Fitting a minibinder to a MarR-family regulator

The chemical problem at this site was its mixed character. Aromatic rings and small hydrophobic residues lay among arginines, carboxylates and exposed stretches of backbone, so a binder had to cover greasy surface while also supplying partners for polar groups. The target was a MarR-family transcriptional regulator from Pelagibacterium, possibly a single domain of it, and the binder was a miniprotein of 88 residues. Every structure and every change in binding described here came from computational prediction, with nothing measured in the lab.

The target sequence: MQRYVSEGYLANWAARLFFQAMDRAIRPQGLTPAYVPVLLTISDQGEVTQSELATAIAIEQPTMAGTLARMERDGLVERRTHARDRRKSLIRLTAQGREKIKVVRAAVSAINAQAVDGFSEEERKVYRALMRRIIDNLGGVSADDQD

The starting binder: GKSYKDVTDDELRKFFDKNMKDVKRYFDLDDKEFDETFKKFKKAFKKFKKENPKAKLSAEEFLELALADFVKKEFGVGALPLLPFYFF

Co-folded model of the target and the binder:
């Protein structure tokens, strides 16, 4: 009872349940959960370096390299030479990677609908606003990146 | 409860297996990679014990802190939510 009254405990528990639901939805499609933030980041931001991905996802460089190697093996991403600095590689989606994003977005939509089943529209709005405030207070990707 | 100083390798492995399931699945680690990760954790646990010789924690609490420290250093802070005990 007491262990799940704290904001951090509940947030972490919900995050694990979201991850587990995503894993069940996408693994039959040849995707693992570690691919999801990579696919979405490249989709949202365009071509990025490995270092930019690792920072955005908060994953260590060797772990990100392993995930990217698996994604390359699976035909989801490819590297190309930076136009102005040939020493840099940019990670971009392949055609298959862009197709798999549709699978990911469908899974996200279905999981979110399940998670908030029975919430009013106002409750959903408040939930998102409060979660954003928590992220901001704890120095998400915004104001405290430079510490 | 048992002291964290008396945790056997078998007990350490059982603790690791129980708590690292979601990390294994998230990063799609095969059995070989997972075994190598445990070997790294075992080394990290020895170091963590040396660095915290006077901790006043149950064995379970100590193991949880050691594993969280390891996961943060090995996989990054973004992997911490995958641990079932994180943030309590």
């Amino acid at each position: 009872m007491q262990r799940y009254v704290s904001e951090g405990y509940l947030a972490n528990w919900a995050a694990r349940l979201f991850f587990q639901a995503m894993d069940r939805a996408i693994r039959p499609q040849g995707l693992t959960p570690a691919y999801v933030p990579v696919l979405l980041t490249i989709s949202d931001q365009g071509e990025v370096t490995q270092s930019e991905l690792a920072t955005a996802i908060a994953i260590e460089q060797p772990t990100m390299a392993g995930t990217l190697a698996r994604m390359e093996r699976d035909g989801l991403v490819e590297r190309r030479t930076h136009a102005r600095d040939r020493r840099k590689s940019l990670i971009r989606l392949t055609a298959q990677g862009r197709e798999k994003i549709k699978v990911v977005r469908a899974a996200v939509s279905a999981i979110n609908a399940q998670a908030v089943d029975g919430f009013s529209e106002e409750e959903r709005k408040v939930y998102r606003a409060l979660m954003r405030r928590i992220i901001d207070n704890l120095g998400g990707v915004s104001a405290d990146d430079q510490d | 409860g048992k002291s964290y100083k008396d945790v056997t390798d078998d007990e350490l492995r059982k603790f690791f297996d129980k708590n690292m399931k979601d990390v294994k699945r998230y990063f799609d680690l095969d059995d070989k990679e997972f075994d190598e990760t445990f070997k790294k954790f075992k080394k990290a646990f020895k170091k963590f014990k040396k660095e915290n010789p006077k901790a006043k924690l149950s064995a379970e609490e100590f193991l949880e802190l050691a594993l969280a420290d390891f996961v943060k250093k090995e996989f990054g802070v973004g992997a911490l939510p995958l641990l079932p005990f994180y943030f309590f």

In the starting model, the binder's first helix lay against the target's Phe19, Pro33 and Ala34, with salt bridges nearby to the target's Asp23, Arg27 and Arg70. The junction of the binder's third and fourth helices met the target's backbone at Ala58 and Glu60, and the binder's tail ran past the target's Arg16, Asn12 and Tyr9. A script chose the mutations, and each variant was built on the best design so far, the current lead, and compared with it.

1. G76K, in the loop between the binder's third and fourth helices, was predicted to bind far worse than the current lead. Gly76 had only grazed the target's Ala58, Ile59 and Glu60, and with lysine there the model could not place the binder reliably. Glycine takes up little room and allows backbone angles that other residues resist, and either property may have mattered in this turn. The starting design remained the lead.

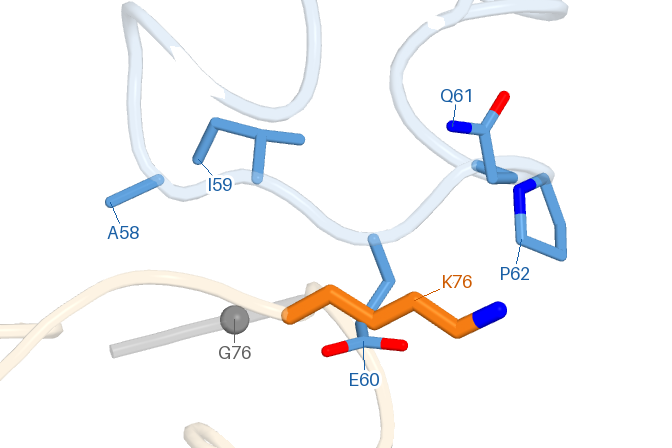
G76K laid onto the earlier design's pose near the target's Ala58 to Pro62, with the old side chain in gray, the new one in orange and target residues in blue. Each close-up shows one of several predicted models, with close polar atoms joined by dashes; a bond that most other predictions lack is treated as absent in the text.

2. The change was R25K, in the binder's first helix, and the predicted verdict was destabilizing for binding. Arg25 had formed a salt bridge with the target's Asp23 and a backbone hydrogen bond with the target's Arg27, and had also rested against that arginine despite their like charges. Lysine kept both polar interactions but lost the packing. Flat guanidinium groups can stack in a way that lysine's amine cannot, which may explain why preserving the charge was not enough. Arg25 stayed.

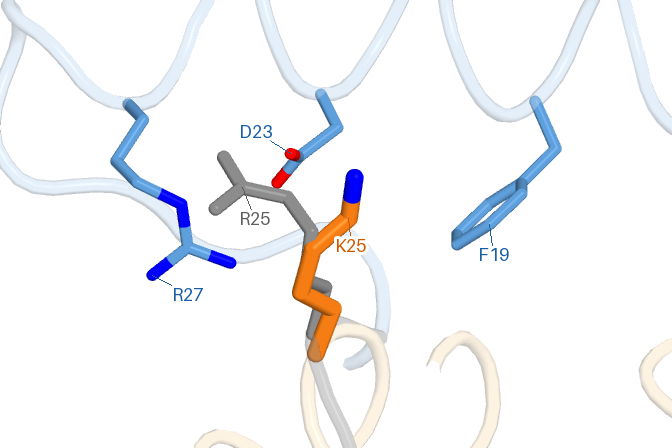
R25K beside the target's Phe19, Asp23 and Arg27.

3. Once E33Q, L80A and P81H were introduced, the design became a weaker binder in the prediction. In the binder's second helix, Gln33 lost the salt bridge that glutamate had made with the target's Arg70. In the fourth helix, position 80 had no lasting target contact as either residue, and His81, like the proline before it, only skimmed the target around Asn12 and Arg16. The lost charge pair was a plausible cause, though three simultaneous mutations left that unproven. None was kept.

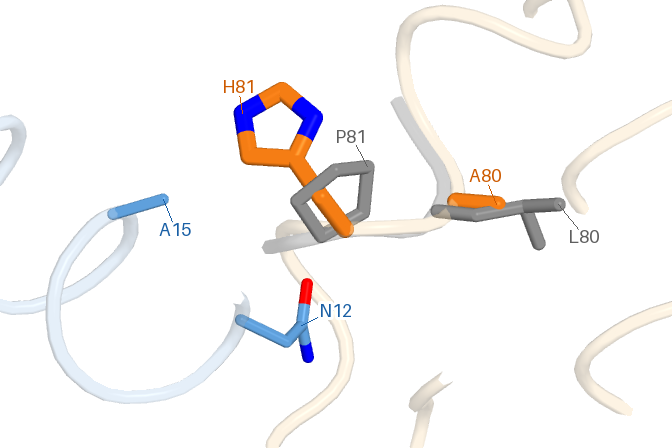
P81H and L80A, with the target's Asn12 and Ala15.

4. Y26Q and F87T, when placed in the current lead, shifted predicted binding sharply for the worse. Tyr26, in the binder's first helix, had packed against the target's Phe19, Pro33 and Ala34 and shared a backbone hydrogen bond with Ala34. Phe87, in the binder's tail, had leaned on the target's Asn12. With both rings exchanged for smaller polar groups, no dependable pose emerged. Tyr26 had the broader contacts and was the stronger suspect, but neither mutation was tested alone, and both were dropped.

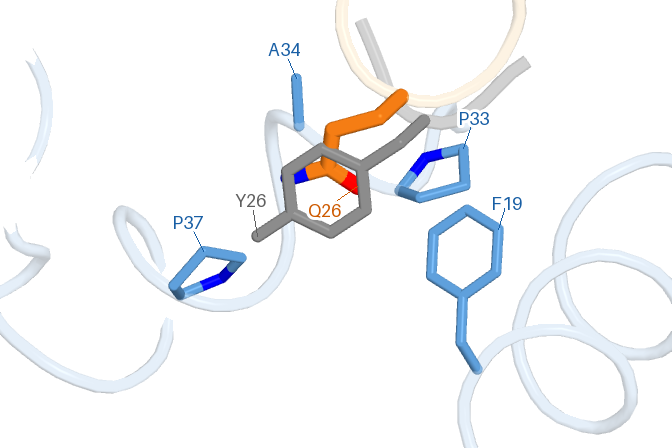
Y26Q among the target's Phe19, Pro33, Ala34 and Pro37.

5. As for predicted binding, the P81F variant was improved. Proline at this spot in the binder's fourth helix had hardly reached the target's Asn12 and Arg16, whereas phenylalanine settled against Ala15, Arg16 and Phe19. A methyl group, the long stem of an arginine and an aromatic ring all make good neighbors for a phenyl group, so the gain probably came from covering that surface. This variant became the current lead.

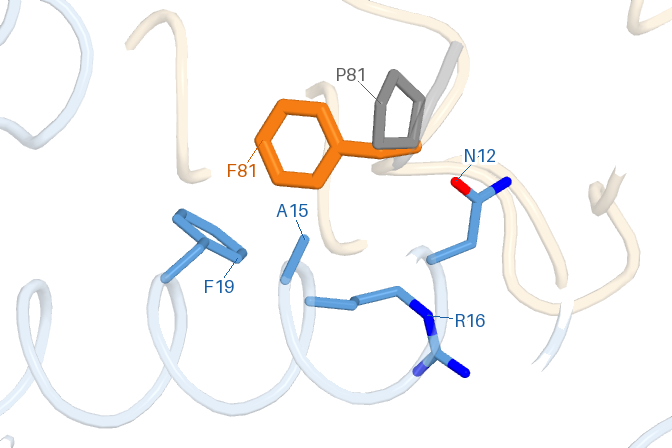
P81F with the target's Asn12, Ala15, Arg16 and Phe19.

6. Introduced into the current lead, D28S and F81W produced a large loss in predicted binding. The binder's Trp81 reached the same three target residues as phenylalanine had. In the loop after the binder's first helix, Ser28 made a hydrogen bond to the target's Thr32 but gave up aspartate's salt bridge with Arg27. Hydrogen bonds from the binder's Asp22 to the target's Gln20, and from the binder's Arg25 to the target's Arg27, also disappeared. That suggested a loosened polar cluster, although the bulkier tryptophan could have contributed. The lead was unchanged.

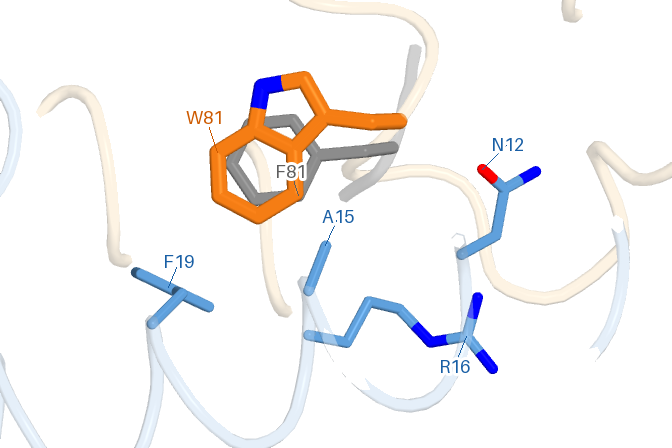
F81W with the target's Asn12, Ala15, Arg16 and Phe19.

7. With K72Y and L82Q, binding was expected to be far worse than that of the current lead. Lys72, in the binder's third helix, had made only glancing contact with the target's Glu60, while Leu82, in the fourth, had packed against the target's Phe19. The variant gave no trustworthy pose. Putting a polar amide where leucine had covered a ring was a likely cost, but the tyrosine's share could not be separated out. Both mutations were set aside.

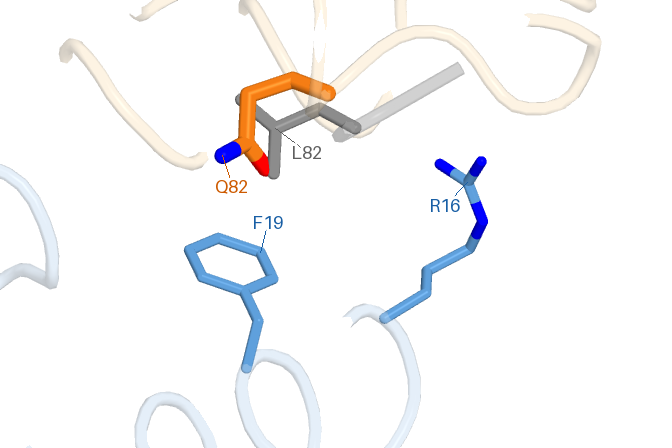
L82Q near the target's Arg16 and Phe19.

8. The changes were D28S and G78M, and the predicted verdict was strongly destabilizing for binding. Serine again gave up the salt bridge to the target's Arg27, and the same hydrogen bonds from the binder's Asp22 and Arg25 vanished, which pointed to Asp28 as a support for that cluster. In the binder's fourth helix, Met78 only brushed the target's Ile57 and Ala58, and the backbone hydrogen bonds from positions 77 and 78 to Ala58 were both lost, perhaps through crowding. New backbone hydrogen bonds to the target's Arg70 and Arg16 evidently did not compensate, and the variant was discarded.

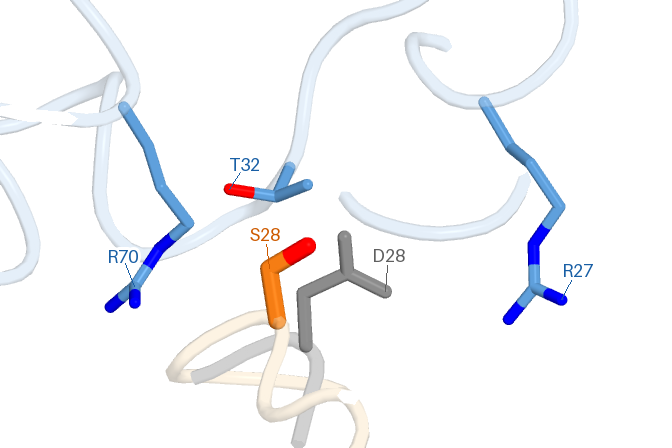
D28S with the target's Arg27, Thr32 and Arg70.

9. Once F81M was introduced, the design became a weaker binder, according to the model. The binder's Met81 still packed against the target's Ala15, but no longer against Arg16 or Phe19. Being hydrophobic was apparently insufficient here, since a slim, flexible chain covered less of the patch than a flat ring. Phe81 was retained.

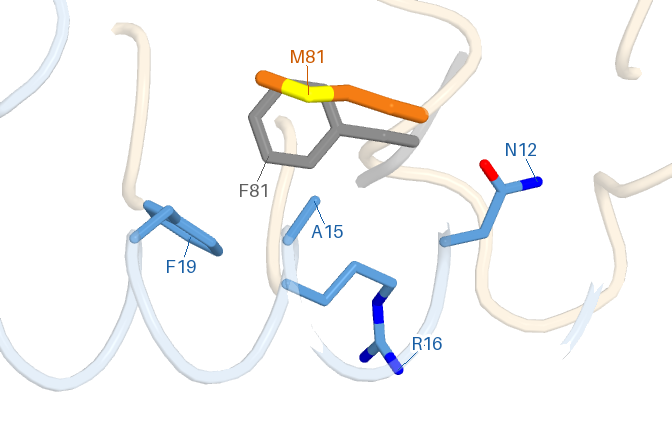
F81M with the target's Asn12, Ala15, Arg16 and Phe19.

10. L83Q, when placed in the current lead, left predicted binding about where it was. Leucine and glutamine alike, just past the binder's fourth helix, made only marginal contact with the target's Arg16. A side chain so little involved could presumably turn polar at little cost. With nothing gained, Leu83 stayed.

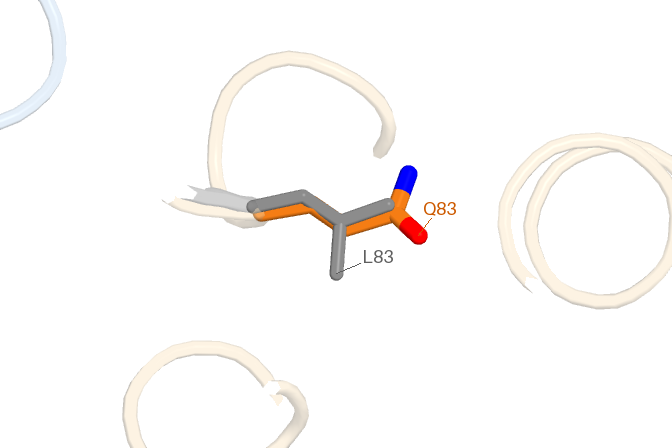
L83Q, with no target residue close enough to be drawn.

11. In terms of modelled binding, the variant carrying E74F, V77A and P84K was improved. Position 74, in the binder's third helix, kept its backbone hydrogen bond to the target's Thr63, and position 77, in the fourth, kept its own to Ala58, so neither bond required the original side chain. In the tail, Lys84 packed against the target's Arg16, which proline had only grazed in the current lead. That was the visible difference, but it did not establish which mutation helped. All three were carried forward.

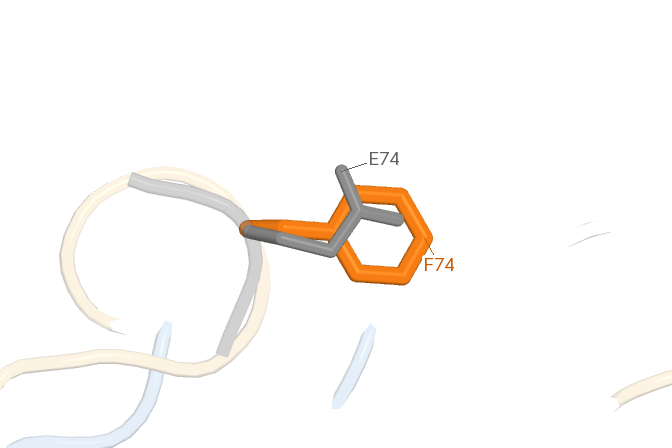
E74F, with no target residue near enough to appear.

12. Introduced into the current lead, L82F produced a steep loss in computed binding. The new ring still packed against the target's Phe19, as leucine had. However, the binder's Asp22 lost its own contact with Phe19, and the binder's Tyr86 lost its backbone hydrogen bond to the target's Asn12. The larger side chain seemed to disturb the fit on either side of it, and Leu82 was kept.

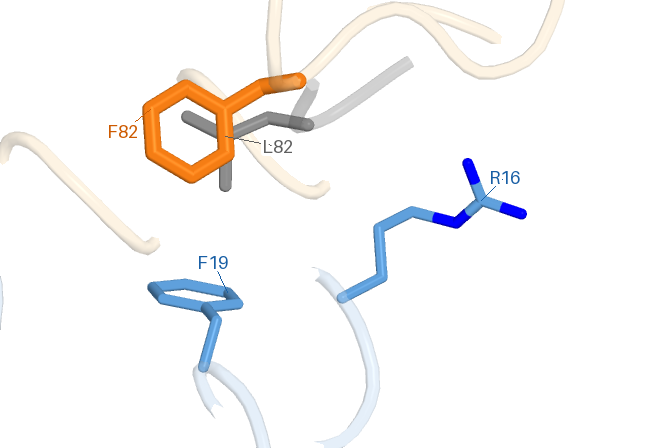
L82F beside the target's Arg16 and Phe19.

13. With G1S and L29Y, predicted binding was better than that of the current lead. The binder's first residue made no persistent target contact in either form. Position 29, in the loop after the first helix, just brushed the target's Arg70 whether it held leucine or tyrosine. The contacts therefore did not explain the gain. Both mutations passed into the new lead.

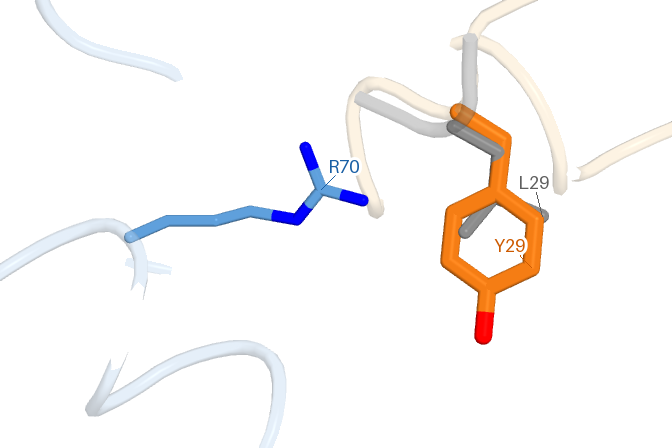
L29Y near the target's Arg70.

14. The changes were L82F and Y86F, and the computed verdict was strongly destabilizing for binding. The binder's Phe82 again met the target's Phe19 while the binder's Asp22 lost touch with it, and Phe86, in the tail, lacked tyrosine's hydrogen bond to the target's Asn12. Because L82F alone had already removed that bond and caused a large predicted loss, this said little about the tyrosine hydroxyl. Neither mutation was adopted.

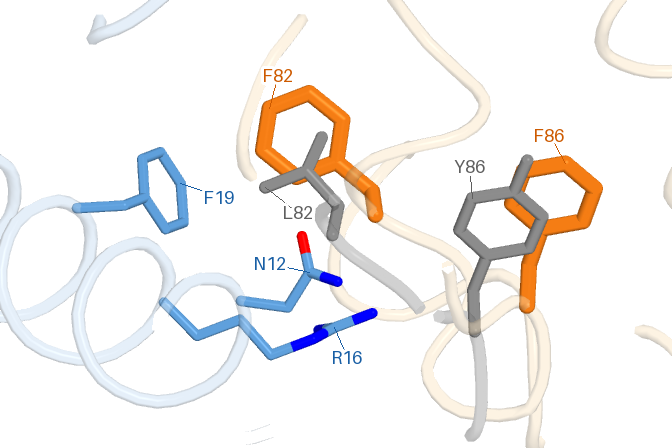
L82F and Y86F with the target's Asn12, Arg16 and Phe19.

15. Once F27Y, E33Y and F85V were introduced, the design was expected to be a much weaker binder. At the end of the binder's first helix, Tyr27 kept contact with the target's Ala34 and Thr63 but lost Ile59, possibly because a hydroxyl suited that largely nonpolar spot poorly. The binder's Tyr33 forfeited the salt bridge to the target's Arg70, and position 85, in the tail, had no consistent target contact before or after. Both variants lacking Glu33 had fared worse, though each carried other mutations. The lead stood.

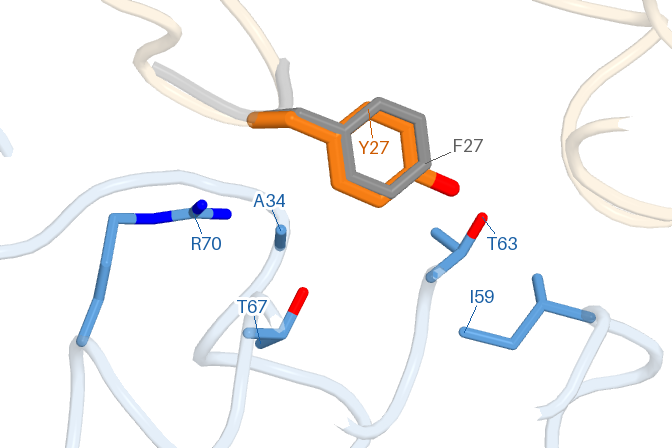
F27Y among the target's Ala34, Ile59, Thr63, Thr67 and Arg70.

16. G76L, when placed in the current lead, shifted predicted binding very unfavorably. The binder's glycine had lightly touched the target's Ala58, Ile59 and Glu60, and with leucine no reliable pose was found. A charged and a hydrophobic replacement had now behaved alike, suggesting that the turn needed glycine's small size or backbone freedom. Gly76 remained.

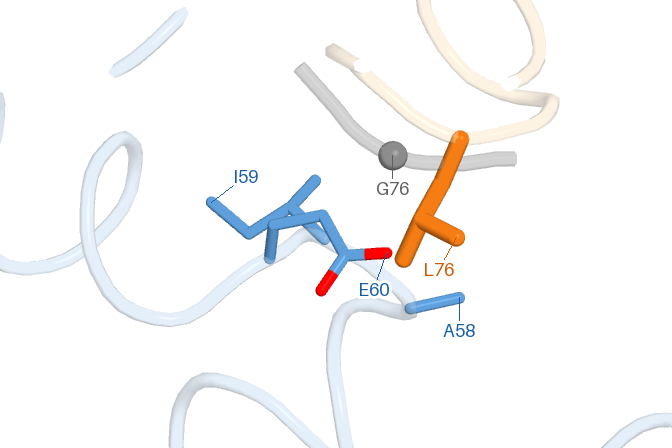
G76L beside the target's Ala58, Ile59 and Glu60.

The best design overall was variant 13, which carried G1S, L29Y, E74F, V77A, P81F and P84K. It was predicted to bind far better than the starting design, and its interface was modelled with confidence.

Its sequence: SKSYKDVTDDELRKFFDKNMKDVKRYFDYDDKEFDETFKKFKKAFKKFKKENPKAKLSAEEFLELALADFVKKFFGAGALFLLKFYFF

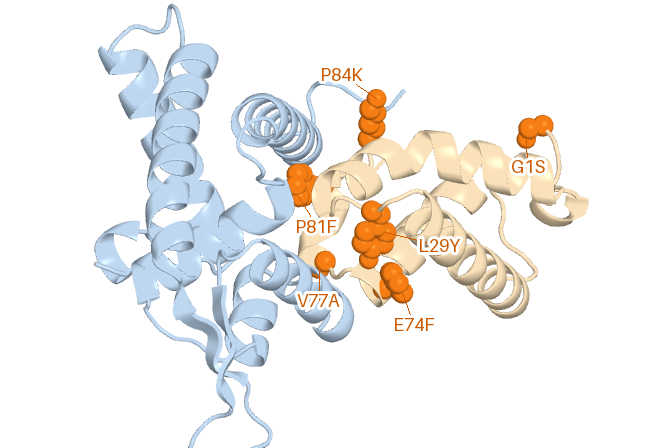
The whole final complex, with the target in pale blue, the binder in pale orange and side chains that differ from the start as orange spheres.

What, then, did the predictions favor against this target? At the center, they favored close hydrophobic cover of the target's Phe19 by the binder's Tyr26, Phe81 and Leu82. Position 81 did best with a phenyl ring spanning the target's Ala15, Arg16 and Phe19, while position 82 preferred leucine to the larger phenylalanine. The binder's Phe27 extended the cover to the target's Ala34, Ile59 and Thr63, and its aromatic tail lay along the target's Gly8, Tyr9 and Asn12.

Around that core, the predictions favored matched charges: arginine at binder position 25 for the target's Asp23, aspartate at 28 for the target's Arg27, and glutamate at 33 for the target's Arg70, although the two acids were never changed alone. They also favored a close backbone approach to the target's Ala58 and Glu60, with glycine at binder position 76 and probably at 78. The things to avoid, on this computed evidence, were side chains that crowded that turn, extra bulk at position 82 and, less certainly, removal of the paired acids or polar substitutions in the hydrophobic core.